# Designing a minibinder against a DUF6273 domain-containing protein

The target was a DUF6273 domain-containing protein from Eubacteriales.

Target sequence: MCTREMTLGEEIISLTGKGVDIPTVERMYRKYIAIISDADTKKVTEELYHVDVNALFPTIEAIFGKVYSILPDDISISDQIEIPLGDLGTFTATVQMVKDDKVLFLFDDYIVKRPMNENGSNEGGYEKSDLKKWIENDLFKMFPKALRKHMTGLTIPTLGEICGWGDNWDKEHIEPDSDEQLPLMKQRRSRVAYYNNECSSGWLRNAMKKEFSSANFANVTGIGDAYYGNASNSLGVRPEFWLVR

Starting binder sequence: GEQAERIRAQREEYFRQLIEDFREAYESNPEPISEEEYQARKDELNREKYELKKRLEATDDLEERERIYAALAKVYRASFKAEARWERGLRQ

A model of the two together, with the target as the first chain:
Amino acid sequence: MCTREMTLGEEIISLTGKGVDIPTVERMYRKYIAIISDADTKKVTEELYHVDVNALFPTIEAIFGKVYSILPDDISISDQIEIPLGDLGTFTATVQMVKDDKVLFLFDDYIVKRPMNENGSNEGGYEKSDLKKWIENDLFKMFPKALRKHMTGLTIPTLGEICGWGDNWDKEHIEPDSDEQLPLMKQRRSRVAYYNNECSSGWLRNAMKKEFSSANFANVTGIGDAYYGNASNSLGVRPEFWLVR
Amino acid sequence: GEQAERIRAQREEYFRQLIEDFREAYESNPEPISEEEYQARKDELNREKYELKKRLEATDDLEERERIYAALAKVYRASFKAEARWERGLRQ
Repeated sequence: MCTREMTLGEEIISLTGKGVDIPTVERMYRKYIAIISDADTKKVTEELYHVDVNALFPTIEAIFGKVYSILPDDISISDQIEIPLGDLGTFTATVQMVKDDKVLFLFDDYIVKRPMNENGSNEGGYEKSDLKKWIENDLFKMFPKALRKHMTGLTIPTLGEICGWGDNWDKEHIEPDSDEQLPLMKQRRSRVAYYNNECSSGWLRNAMKKEFSSANFANVTGIGDAYYGNASNSLGVRPEFWLVR
Repeated sequence: GEQAERIRAQREEYFRQLIEDFREAYESNPEPISEEEYQARKDELNREKYELKKRLEATDDLEERERIYAALAKVYRASFKAEARWERGLRQ
């Protein structure tokens, strides 16, 4: 089949003054970036079509402006994406919160089981934990490169986000956070997550108060309530992260 | 020792049963509950849970722990049922 495709320049010009859907704009922008990022392709394009590719870029920005985003304009709580995490596999993440400039995702299930701290101590809390280090240094690198550029706040949730702070036993024994319960987590079934198709306990960021334990962190159980486990236990990891528009 | 192992085994069986009860909680089709009625019921059940959790924390006696777990299981089954009714009300 011999069908002549439009050149990048022809496609950009034809879009002037037209309504263009986001996938088409993205395809055009990716083609343009590929051309300007490869010196040989850029040179051939400039010679063949008698254009200055660098001069076209400001015009493309003016036409498309900042309308392009990695996220759809109509993204909503409960929308889902699938994320390949290298050798760990592919996992679904669900929108938990939509703000003007960013969207919070939480994985539906545990991506691994790991200890909070190999030494079994809660000293230093999550901030000093082995798990936080692994999440920020190893897990982050497993995300697709295109997503990483737009990601912030890769972590695990707090007890406030998952269970809320309505239980008086929890208030007495667990270090507080200031987070509000995520809307979807008001349903107990949403708080339960799985590893290898079995419901399991998973880590929350909160340490148990030092008066209660020097070794335990809060977790969420197979019935979606808070409990606790020794930091050296291998429990589920259910990450959250923001995508910036 | 042996008592610590029995306490751990007792707790594991309690959680196993709760997970089963949770999975079965939506089997009936009860009438929806209003938001106000749900919150009042939830507050009541949370107070009962707290009392029982404090009693459980205070004892190593296996027979007393078994009675407390039975009472907690009843409170949790009531919680699961109230939540199922509440979720049906959200669809209206």

All structures and binding outcomes here were computed by a model, and none was measured experimentally.

## Helices 2 and 3 and the target's polar surface

The first mutant was E83→D in binder helix 3, where the glutamate formed a salt bridge with target R188. Predicted binding was greatly reduced, and the model could not place the binder reliably. Aspartate keeps the charge but is one carbon shorter, so it may have lacked the reach in these surroundings.

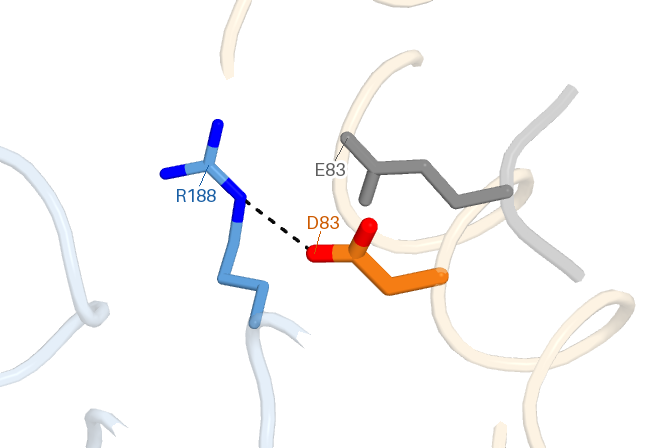
E83→D beside target R188, with the old side chain gray, the new one orange and the target's residues blue. Throughout, dashed lines are the polar contacts of just the one model drawn; a bond that most other predictions lack is treated as absent in the text.

N46→H changed a helix 2 residue with no consistent target contact. Predicted binding was essentially unchanged. The histidine only grazed target G166, probably too lightly to matter.

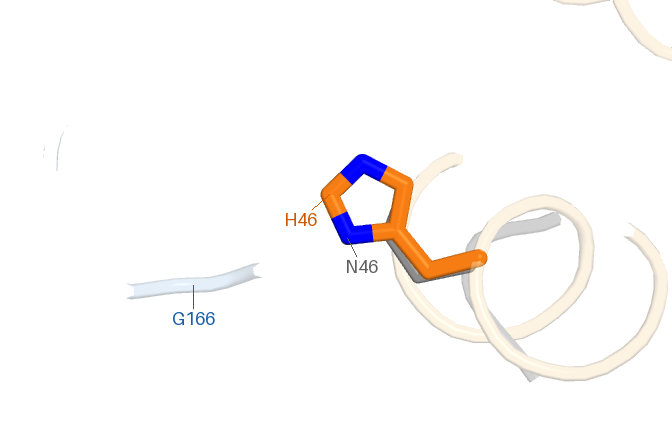
N46→H beside target G166.

L90→Q replaced a helix 3 leucine that brushed target Q187. This mutant ranked level with the parent sequence. The glutamine made no lasting contact, while binder W86 gained packing on Q187, suggesting that the leucine had contributed little.

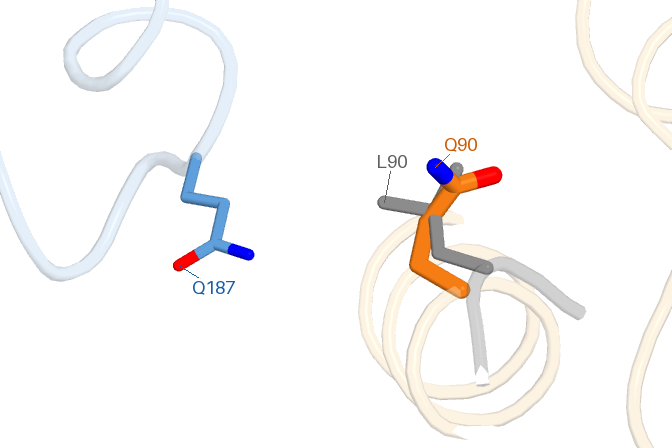
L90→Q near target Q187.

Y50→H + E87→W altered both helices. Y50 lay against target N168, W169 and E172, hydrogen-bonding to the last, while E87 touched target Q187 and paired with R189. The calculation strongly disfavored the mutant and gave no dependable pose. A smaller ring at 50 or a bulky, uncharged one at 87 could each have been responsible.

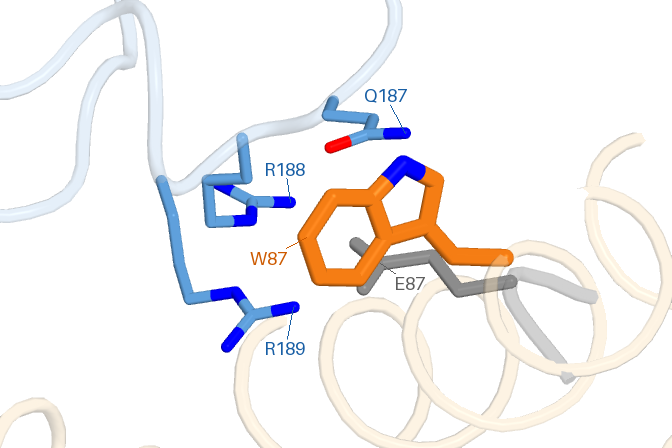
E87→W, overlaid on the parent pose, with target Q187, R188 and R189.

## Around target I223 and R188

L18→M changed a helix 1 leucine resting on target I223. The ranking hardly moved. Methionine kept that contact, so either nonpolar side chain apparently served.

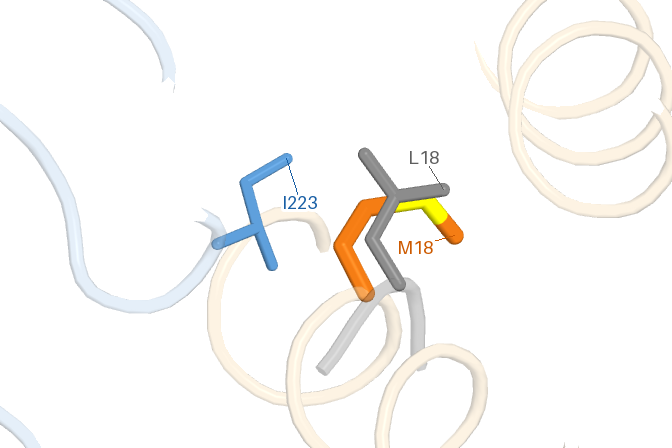
L18→M against target I223.

F80→D + E83→Q removed a helix 3 ring that packed against target R188 and I223, along with the acid paired with R188. Predicted binding fell sharply, and no trustworthy complex emerged. Placing a charge beside isoleucine and neutralizing the salt bridge were both plausible costs.

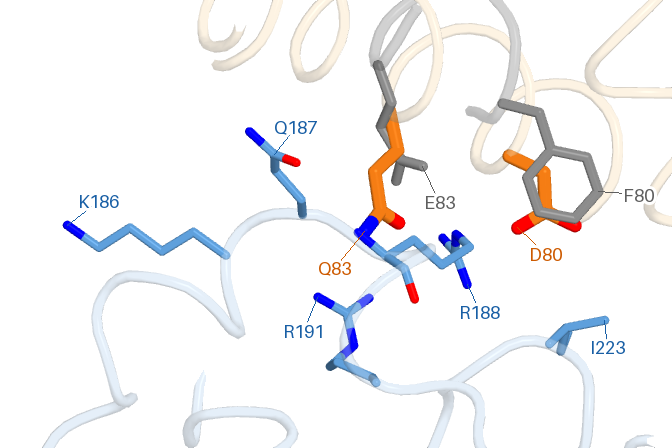
F80→D + E83→Q, overlaid on the parent pose, with target K186, Q187, R188, R191 and I223.

K49→A + E57→K followed in helix 2. K49 sat near the like charge of target R188, and E57 hydrogen-bonded to target W169 and H173. The mutant ranked far lower, with its placement uncertain. Any relief of repulsion may have been outweighed by the loss of a hydrogen-bond acceptor, but the pair could not separate the effects.

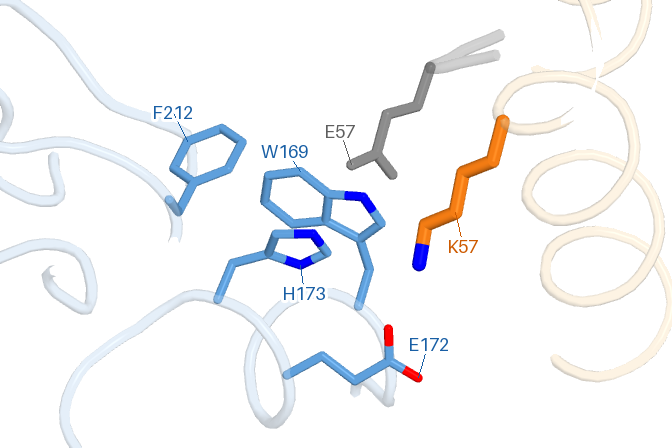
E57→K, overlaid on the parent pose, with target W169, E172, H173 and F212.

F80→L again replaced the ring lying on target R188 and I223. Predicted binding stayed about the same. Leucine kept only the R188 contact, and binder Y26, E83 and E87 gained contacts with that arginine. Meanwhile, binder I19 left target C199 and G222, and binder Y76 lost its hydrogen bond to D225. The gains and losses seemingly balanced.

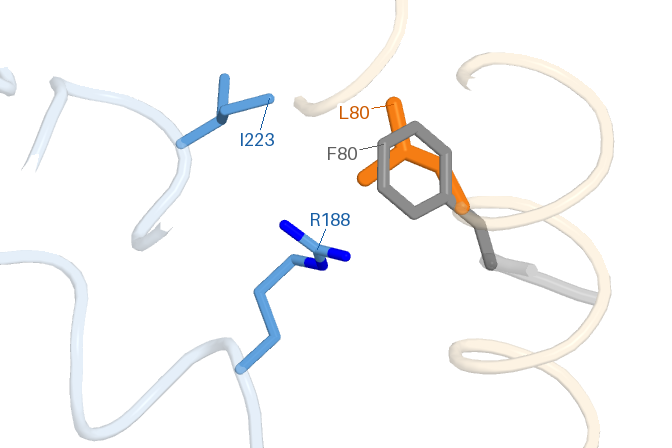
F80→L with target R188 and I223.

## The flanks of the interface

F15→E substituted an acid for a helix 1 phenylalanine that packed on target Y227. Predicted binding was improved, and this mutant became the parent sequence. The glutamate made only glancing contact with target T221 and Y227, which did not explain the gain. A polar residue may simply have suited this spot better.

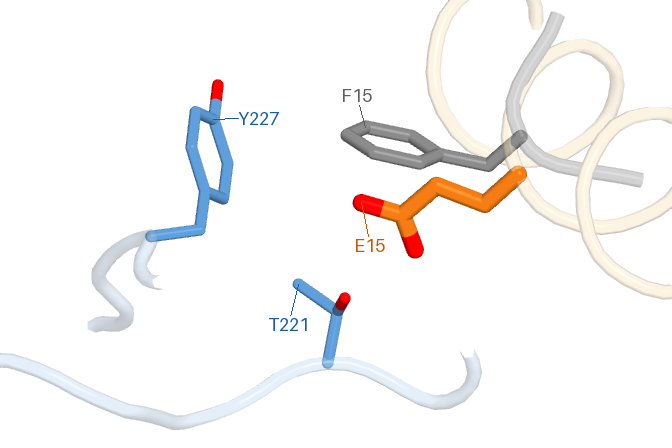
F15→E near target T221 and Y227.

Q39→D added a negative charge to helix 2, at a position with no regular target partner. The result was far inferior by the score. The aspartate formed a salt bridge with target R188, but with the binder docked differently. That new pairing presumably could not make up for disturbing the earlier interface.

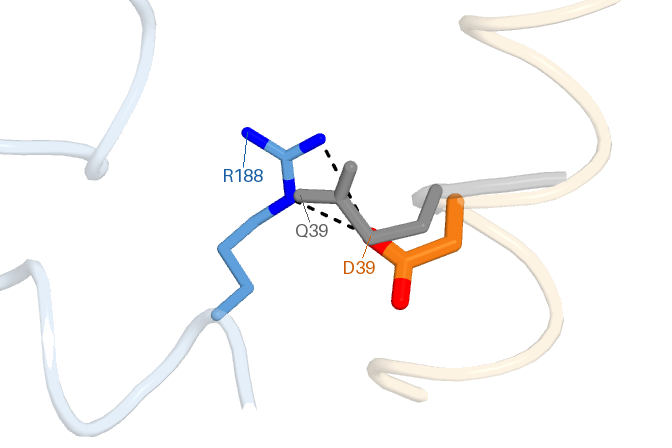
Q39→D with target R188, the old binder overlaid on the new pose.

E57→K was next tested alone, removing the glutamate that hydrogen-bonded to target W169 and H173 and leaned on the histidine. Predicted binding was reduced. Lysine packed against target H173 and F212, but the hydrogen bonds disappeared, as did the salt bridge from binder K54 to target E172. The target's ring NH groups likely needed an acceptor, which lysine's side chain cannot supply.

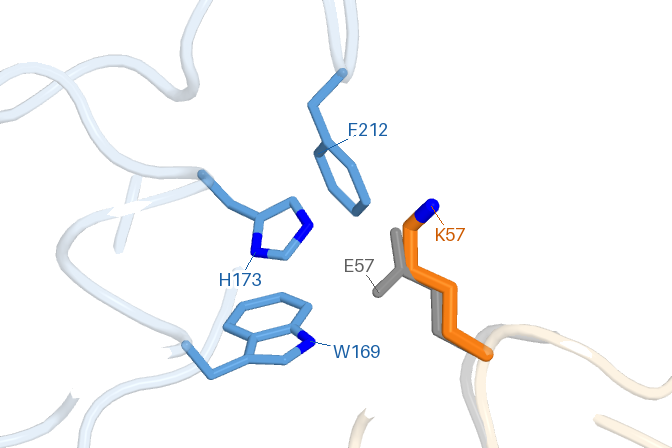
E57→K with target W169, H173 and F212.

## Helices 1 and 3 at the target's 186–189 segment

F22→R + E83→D combined mutations in helices 1 and 3. F22 packed against target R188, R189 and V192, and E83 paired with R188. The mutant was superior by the score, and both mutations joined F15→E in the parent sequence.

R22 lay along target R188, V192 and I223 and hydrogen-bonded to the backbone of G222. D83 packed on R188 and kept the salt bridge. Binder S79 gained a hydrogen bond to R188, and binder K49 paired with target D225, although binder I19 left I223 and binder K42 approached the like charge of R188. Since E83→D alone had been strongly disfavored in the starting design, its effect apparently depended on the surrounding sequence. F22→R was never tested alone, so the gain belonged to the pair.

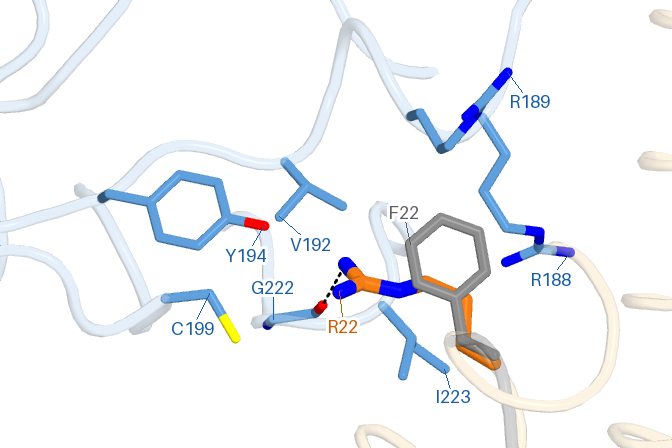
F22→R with target R188, R189, V192, Y194, C199, G222 and I223.

R22→K exchanged that arginine, with its packing and its bond to target G222, for another basic residue. Predicted binding dropped steeply. The binder adopted another pose, in which the lysine had no stable partner. Charge alone was evidently insufficient. Lysine lacks a flat group for packing, which both arginine and phenylalanine offered.

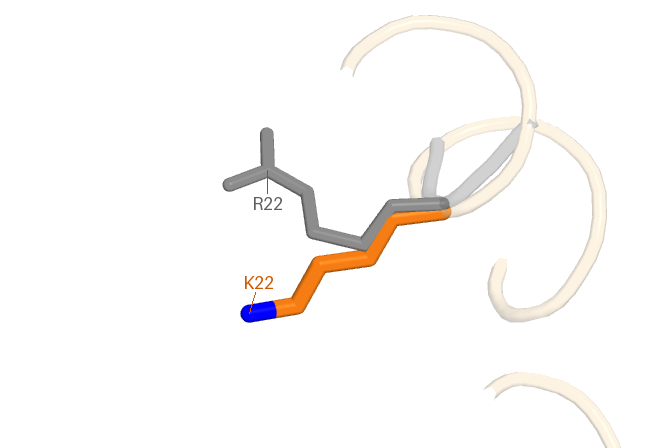
R22→K, with the old binder overlaid on the new pose.

E87→D + L90→I modified the end of helix 3. Both original residues touched target Q187, and E87 also bonded to the R188 backbone and paired with R189. This mutant ranked lower. The replacements kept those contacts, and D87 added others, including a bond to the R189 backbone. However, binder R22 lost its R188 packing and G222 bond, and binder K53 lost its salt bridge to target D167. Local gains may have come at the expense of the wider fit, though neither mutation could be singled out.

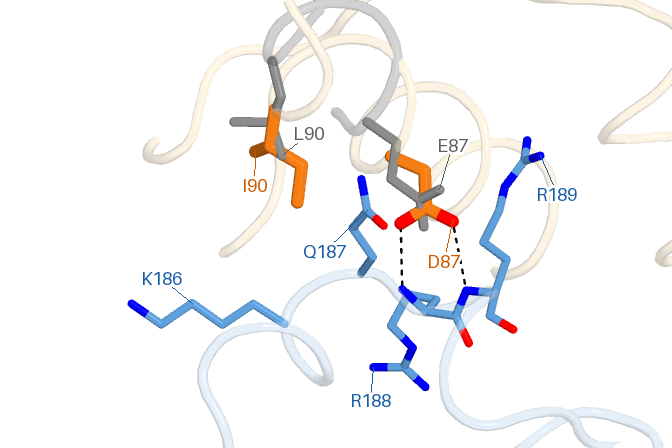
E87→D + L90→I with target K186, Q187, R188 and R189.

D83→F put an aromatic ring in place of the acid that packed and paired with target R188. The mutant was heavily disfavored by the calculation, and its docking could not be resolved. Phenylalanine cannot form the salt bridge, and its bulk may also have crowded the site.

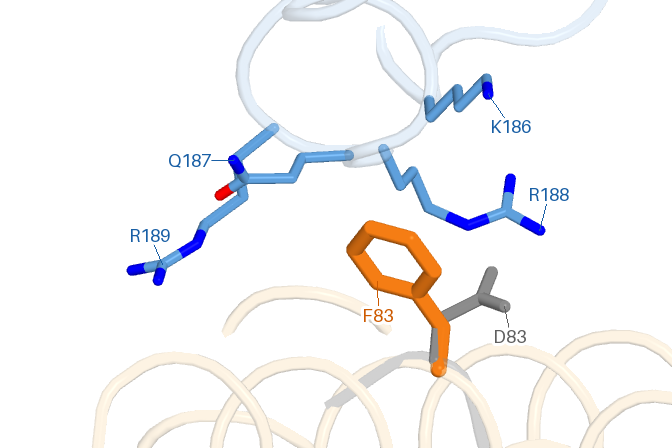
D83→F, overlaid on the parent pose, with target K186, Q187, R188 and R189.

E87→L removed the carboxylate that engaged target Q187, the R188 backbone and R189. Predicted binding was much reduced. The binder moved to a different pose, with the leucine on target I223. The acid's polar contacts had probably helped fix the binder's orientation.

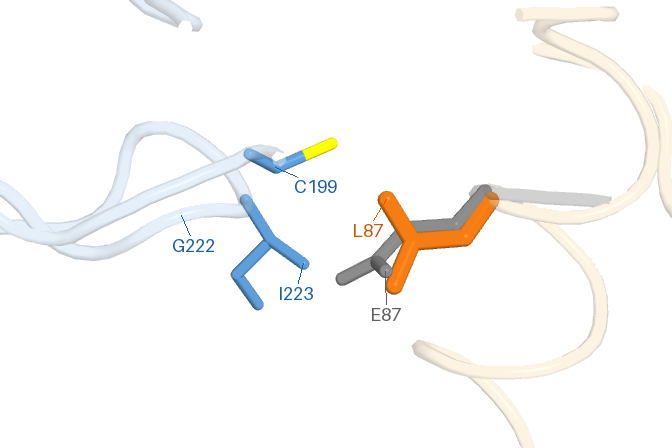
E87→L with target C199, G222 and I223, the old binder overlaid on the new pose.

E15→Y + D83→Q replaced the glutamate that skimmed target Y227 and the aspartate paired with target R188. The calculation favored the parent sequence. Y15 packed on target T221 and I223, while Q83 packed on R188 and bonded to the K186 backbone, without a salt bridge. Either the lost charge at 83 or the return of a ring at 15 could have accounted for the decline.

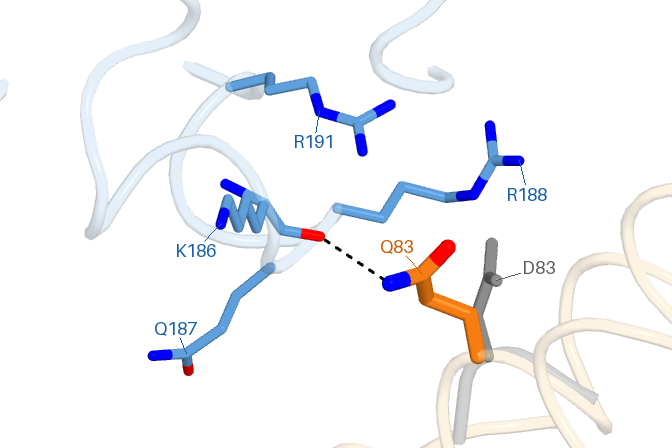
D83→Q with target K186, Q187, R188 and R191.

## What the target wants from a binder

The best design carried F15→E + F22→R + E83→D. It ranked far above the start, with a confidently predicted interface.

Final binder sequence: GEQAERIRAQREEYERQLIEDRREAYESNPEPISEEEYQARKDELNREKYELKKRLEATDDLEERERIYAALAKVYRASFKADARWERGLRQ

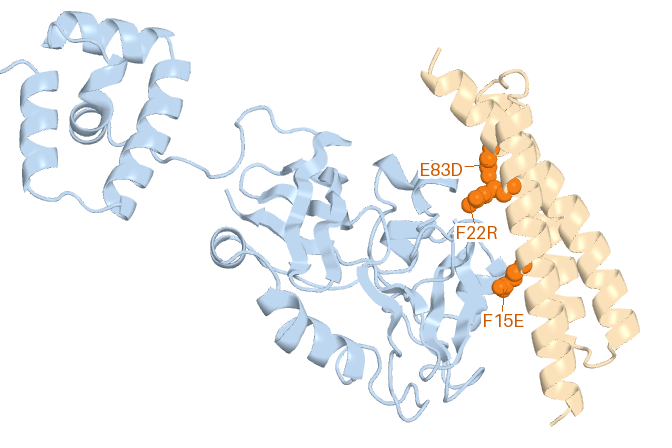
The final complex, with the target pale blue, the binder pale orange and the side chains that differ from the start as orange spheres.

The predictions favored acids at binder positions 83 and 87, facing target R188 and R189. Aspartate at 83 was favored together with arginine at 22, which packed near target V192 and I223 and reached the G222 backbone. Glutamate was preferred to lysine at 57, opposite target W169 and H173, and to phenylalanine at 15.

Nonpolar residues suited binder positions 18 and 80, with methionine and leucine tolerated there, respectively, in the starting design. Binder Y50, K53 and K54 engaged the target's 167–172 stretch, and binder Y76 met I223 and D225, but none was mutated alone. Binder positions 46 and 90 each accepted a polar replacement.

The calculations argued against uncharged residues at 83 or 87, lysine at 22 or 57, and aspartate at 39. They also gave little reason to pursue a new contact if it displaced the binder or cost established interactions elsewhere.